# Editing a nanobody against a histidine triad protein

The target is a histidine triad (HIT) protein from Sutterellaceae. Its site is largely helical, with leucine, methionine and alanine side chains lying among charged arginines and aspartates.

Target sequence: MSENCPLCALPAGQILWQDELVCVINPGENRIPGFTRVVLKKHIAEMSALSEKERIHVMNAVNAVETLMLRMMRPDKVNLASLGNMVPHLHWHVIPRWKNDPWFPDSVWSAARRSDNAADTKARQLLAEQFFKALPRALNAAFQ

Starting nanobody (VHH): EVQLVESGGGLVQAGGSLRLSCVASGITLSDRYLAWYRQPPGNERDWVATIVFDVIVYADSVKGRFTVSRDNAKNTLYLQMNSLEPEDTATYYCWDKKEDIWGQGTLVTVSS

Folding the sequences together gives this model.
Amino acid sequence: MSENCPLCALPAGQILWQDELVCVINPGENRIPGFTRVVLKKHIAEMSALSEKERIHVMNAVNAVETLMLRMMRPDKVNLASLGNMVPHLHWHVIPRWKNDPWFPDSVWSAARRSDNAADTKARQLLAEQFFKALPRALNAAFQ
Amino acid sequence: EVQLVESGGGLVQAGGSLRLSCVASGITLSDRYLAWYRQPPGNERDWVATIVFDVIVYADSVKGRFTVSRDNAKNTLYLQMNSLEPEDTATYYCWDKKEDIWGQGTLVTVSS
């Protein structure tokens, strides 16, 4: 099963931080600066298949990413989504949202309502670079 | 009433320096998403720099020449502009994301 799952064998360059249970990755989503995924290392599709301790661990990682994202990028909202219809391997999307982003208030998987603002996108991409650089230290601190 | 007031603009020769100030009233600038923009004559407003908490990012055209700082005690955002070029000629604005407010702007003219 892991041979055909893109999340079972993540490229090392995408991995921002990992421990025994999860990888936190930058999937390279340029239109949504700061888009982050928390990926379970085991090939398991659903949260309910995890122990309580494992579920808490996963969500603690998700919350640490969200907390740092709110601090360093100050989006108008953060969206948290598991989904997994295309890749049934448990992962959480952590998505910074702005009132003027192309999809707001709809999900980023919906039809865009407006064009990108090039200046805002560039500023947010630069902030996202700093956010990604700071994530490993924030995640280490969250699990001490 | 929330207001942002820019000052410090003027005429300067190429290679010179200026320090712009943006004084806030009605809000506290600490921990806010603040930005400097500029509007060259006859052109659209361009992004210059953003400060979020203690993270500062710059447009490529000003990186290394401009420095943003914030003095929370004076409720003031600064833009230190060094090695000025004629292309830096513009009206400079500060912007607060949360209230979506702009200052009136301060004109910077860089002569060759």

All structures and binding effects here are predicted by computation, not measured. Numbering is sequential along each chain and follows no antibody scheme. Each variant is built from and compared with the parent sequence, the best design so far, which changes only where stated.

## Val52Ala and Asp54Glu

In the binder's CDR2, Val52 rests against target Arg74 and Leu127, while Asp54 has no steady partner. The paired edits are computed to be unfavorable. No reliable pose emerges; lost packing at position 52 is a plausible cause, but the edits are not tested separately.

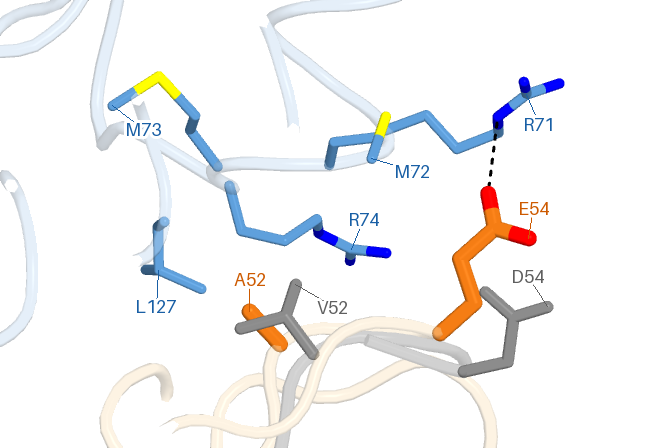
Val52Ala and Asp54Glu near target Arg74 and Leu127, with old side chains gray, new ones orange and target residues blue. Throughout, dashed lines are the polar contacts of just the one model drawn; the text counts only contacts that most of the models share.

## Phe53Tyr

This edit adds a hydroxyl to a CDR2 ring lying against target Arg71. Predicted binding is essentially unchanged. Tyrosine keeps the packing and adds a hydrogen bond to Arg71, which may only repay the cost of shedding water.

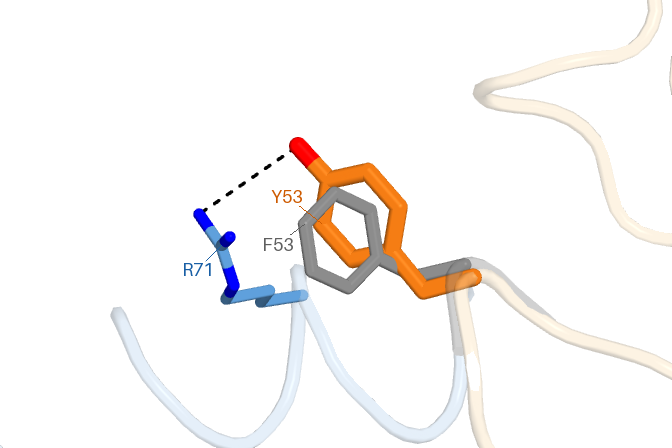
Phe53Tyr beside target Arg71.

## Tyr33Glu and Phe53Asn

Two binder rings are replaced: CDR1 Tyr33, which contacts target Arg74 and Leu127, and Phe53, which contacts Arg71. The variant is far inferior by the score. It cannot be placed confidently. Glutamate may suit the nonpolar Leu127 poorly, though this pair cannot assign blame.

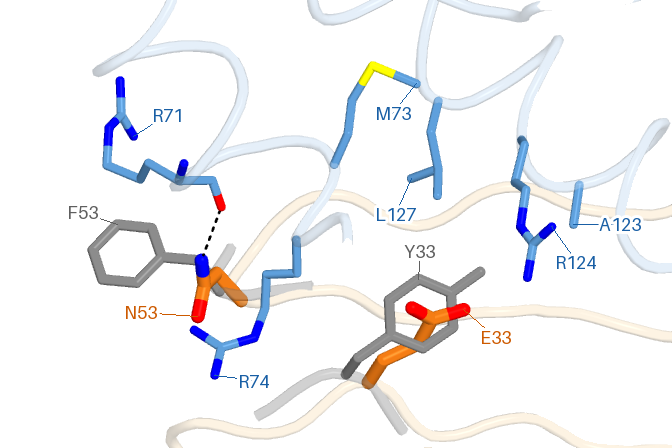
Tyr33Glu and Phe53Asn with target Arg71, Arg74 and Leu127.

## Lys97Ile

Binder Lys97, in CDR3, forms a salt bridge with target Asp76. Isoleucine is predicted to diminish binding sharply. The pose becomes uncertain, perhaps because a branched hydrocarbon is a poor neighbor for a carboxylate.

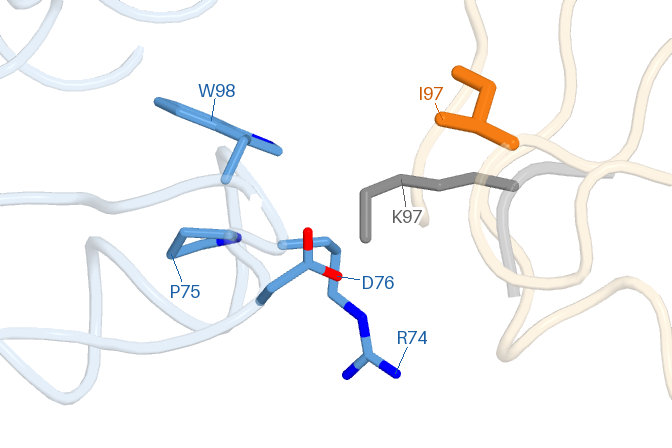
Lys97Ile overlaid on the parent pose, near target Asp76 and Trp98.

## Lys97Trp

Tryptophan now replaces the same partner of target Asp76. This edit is computed to be strongly unfavorable. Again no dependable complex results, suggesting that hydrophobic bulk fits badly here.

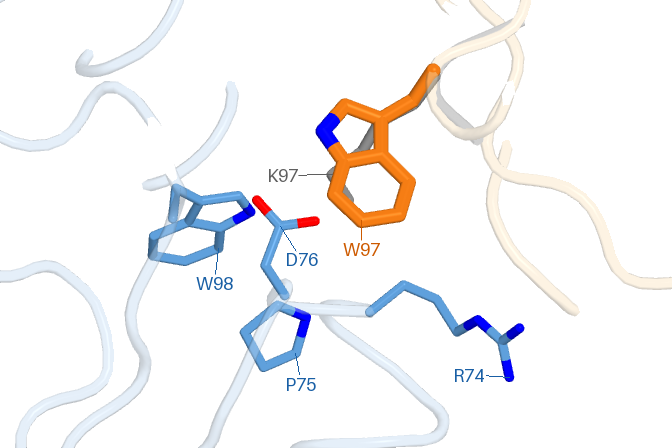
Lys97Trp overlaid on the parent pose, near target Asp76 and Trp98.

## Val52Arg

A long, charged side chain replaces the binder valine touching target Arg74 and Leu127. By the score, the result is greatly inferior. Its contacts are unresolved, but arginine could crowd Leu127 and repel Arg74.

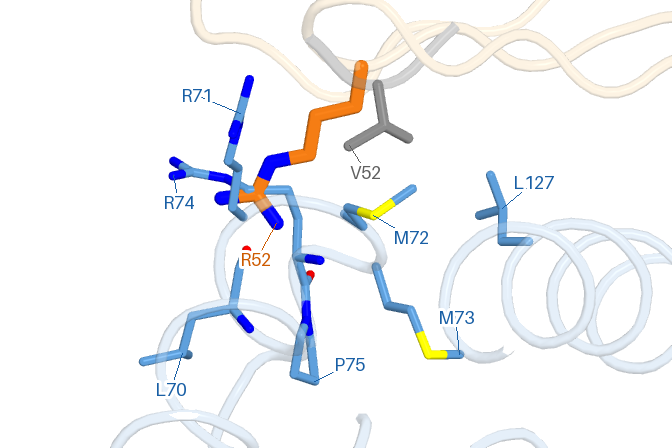
Val52Arg superimposed on the parent pose, with target Arg71, Arg74 and Leu127.

## Val55Ala and Val57Thr

In CDR2, Val55 meets target Gln130, and Val57 covers Leu126 and Leu127. Together the edits are predicted to diminish binding greatly. No convincing pose remains. Shrinking one valine and making the other polar probably erodes packing, though either edit could dominate.

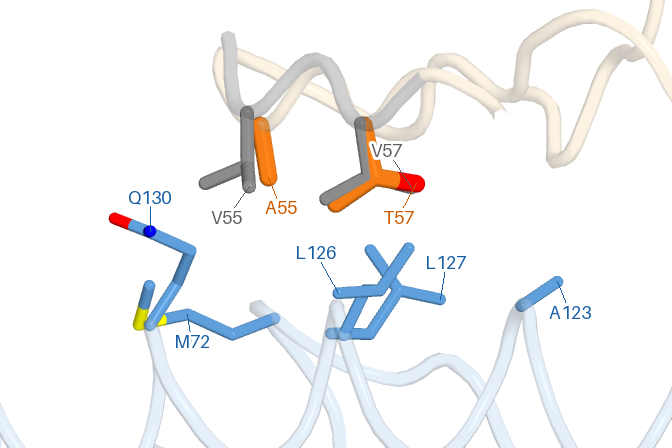
Val55Ala and Val57Thr laid onto the parent pose, with target Leu126, Leu127 and Gln130.

## Arg32His and Lys98Asp

Neither CDR1 Arg32 nor CDR3 Lys98 touches the target consistently. The combination is computed to be favorable, and both edits enter the parent sequence. His32 also lacks a steady contact, whereas Asp98 forms a salt bridge with target Arg74. Charge complementarity is the likely explanation, although His32 may contribute.

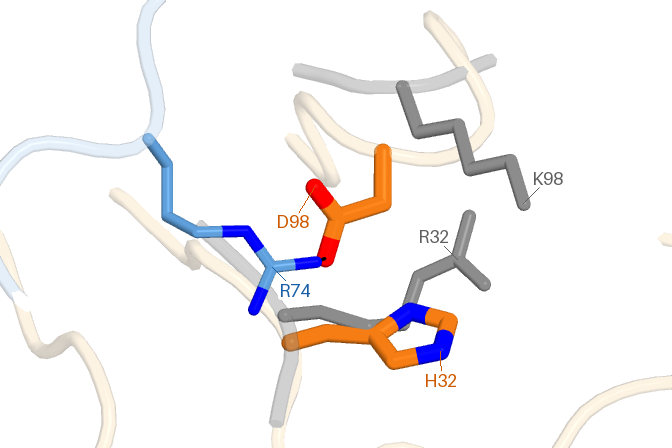
Arg32His and Lys98Asp with target Arg74.

## Tyr33Glu and Asp98Arg

Binder Tyr33 now lies against target Met73, Arg74 and Leu127, while Asp98 pairs with Arg74. Replacing both gives a variant far inferior by the score. Its placement is uncertain. Lost aromatic packing and repulsion from Arg74 could each be responsible.

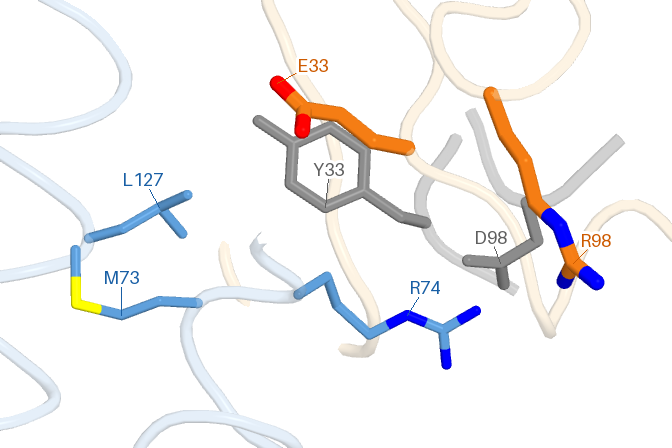
Tyr33Glu and Asp98Arg with target Met73, Arg74 and Leu127.

## Asp98Leu

Here only the binder aspartate paired with target Arg74 changes. Leucine is predicted to diminish binding severely. There is no trustworthy pose, and since leucine cannot form a salt bridge, the result supports a role for the negative charge.

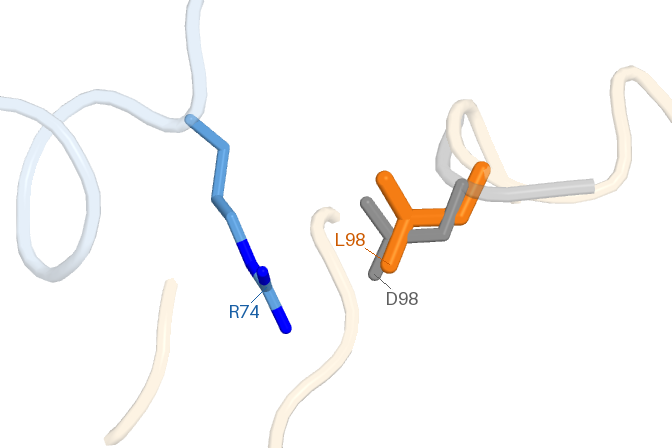
Asp98Leu beside target Arg74.

## Phe53Asn

The binder ring against target Arg71 gives way to a small amide, this time as a single edit. It is predicted to boost binding and joins the parent sequence. Asn53 hydrogen-bonds to the Arg71 backbone, so either that bond or removal of the ring may help. Tyr33Glu now looks the likelier culprit in their earlier pairing, although the parent sequence differed.

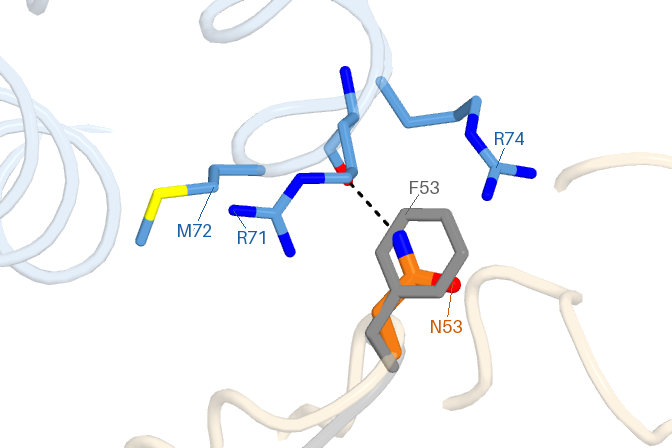
Phe53Asn with target Arg71, Met72 and Arg74.

## Thr50Leu

CDR2 Thr50 only grazes target Ala123 and Leu127. Enlarging it to leucine is computed to be highly unfavorable. Leu50 settles against Ala123, but binder Tyr33 loses its packing with Leu127, and binder Tyr37 and Lys97 lose hydrogen bonds to target Asp120 and the Arg74 backbone, respectively. The added bulk seems to wedge the surfaces apart.

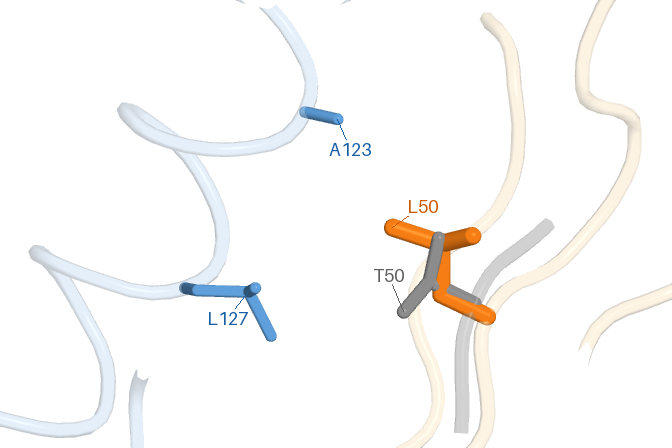
Thr50Leu with target Ala123 and Leu127.

## Tyr58Arg

Tyr58, in CDR2, just brushes target Leu126. The arginine variant is about level by the score. Arg58 is equally peripheral, which may explain the tolerance; elsewhere, binder Val52 gains contact with target Arg74 without evident benefit.

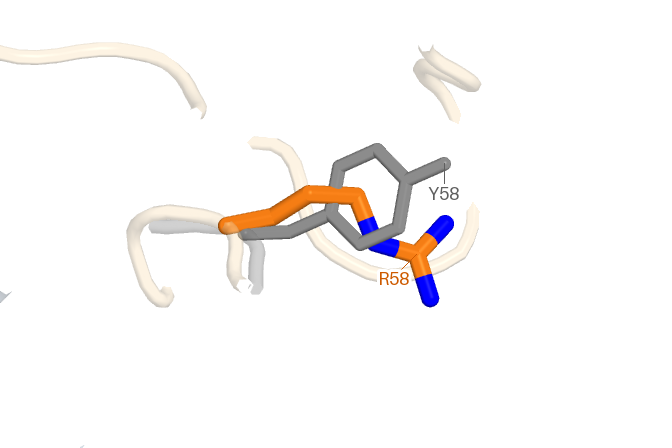
Tyr58Arg, with no target residue close enough to draw.

## Asn53Gly

Glycine removes the side chain of binder Asn53, the residue hydrogen-bonded to the target's Arg71 backbone. The edit is computed to be roughly neutral, so Asn53 stays. Gly53 makes no steady contact, which suggests that the earlier gain owes more to losing the ring than to adding the bond.

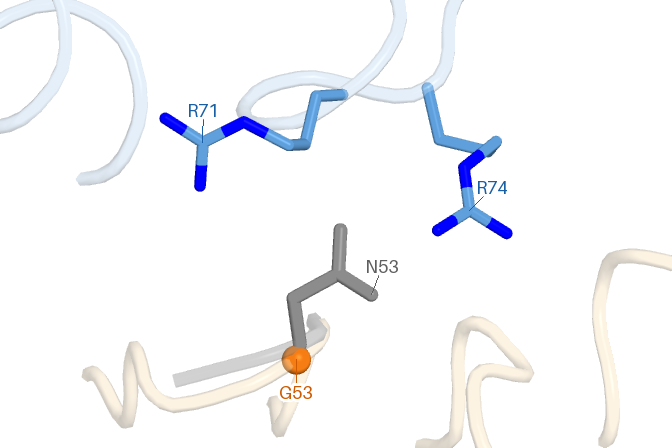
Asn53Gly near target Arg71 and Arg74.

## Lys97Asn

Binder Lys97 holds a salt bridge to target Asp76 and a hydrogen bond to the Arg74 backbone. The asparagine variant is superior by the score and becomes the parent sequence. Asn97 only skims target Asp76, Trp98 and Arg124. However, binder Asp31 gains a salt bridge with target Arg74, while binder Tyr33 and Val52 gain packing against target Trp98 and Met73, respectively. A small polar residue may let the loops settle in a way that isoleucine and tryptophan do not, although those were tried in an earlier parent sequence.

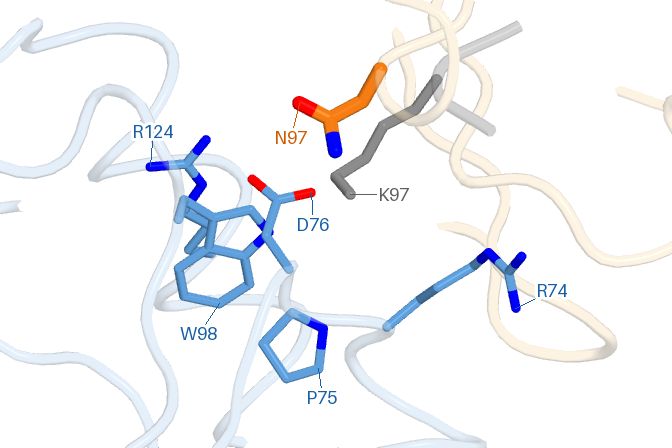
Lys97Asn with target Arg74, Asp76, Trp98 and Arg124.

## The design with Arg32His, Phe53Asn, Lys97Asn and Lys98Asp

Best overall sequence: EVQLVESGGGLVQAGGSLRLSCVASGITLSDHYLAWYRQPPGNERDWVATIVNDVIVYADSVKGRFTVSRDNAKNTLYLQMNSLEPEDTATYYCWDNDEDIWGQGTLVTVSS

This design is far superior to the start by the score, and its interface is predicted with moderate confidence.

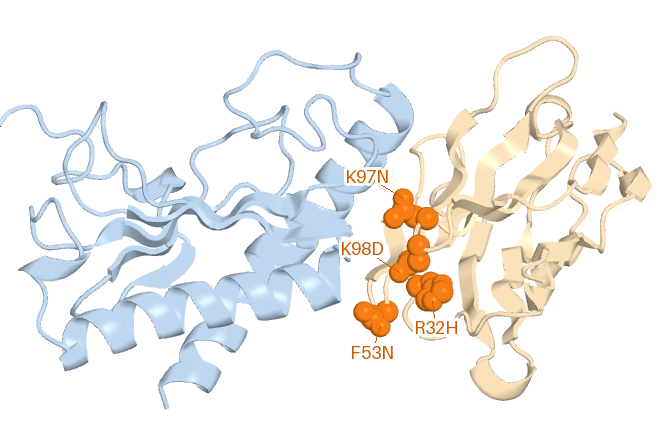
The whole complex, with the target pale blue, the binder pale orange and changed side chains as orange spheres.

## What this target wants from a binder

The predictions favor a nonpolar center over target Met72, Met73, Ala123, Leu126 and Leu127. The binder supplies it with aromatic Tyr33 and framework Trp47, plus compact valines at 52, 55 and 57. Nearby, acidic binder residues at 31 and 98 pair with target Arg74, and framework Tyr37 hydrogen-bonds to target Asp120. The roles of positions 31, 37 and 47 rest on modelled contacts alone.

The predictions also favor modest size: threonine over leucine at 50, asparagine or glycine over a ring at 53, and asparagine at 97. They argue against hydrophobic bulk at 50 or 97, arginine at 52, losing the acid at 98 and, on the evidence of paired edits only, making the nonpolar center smaller or more polar.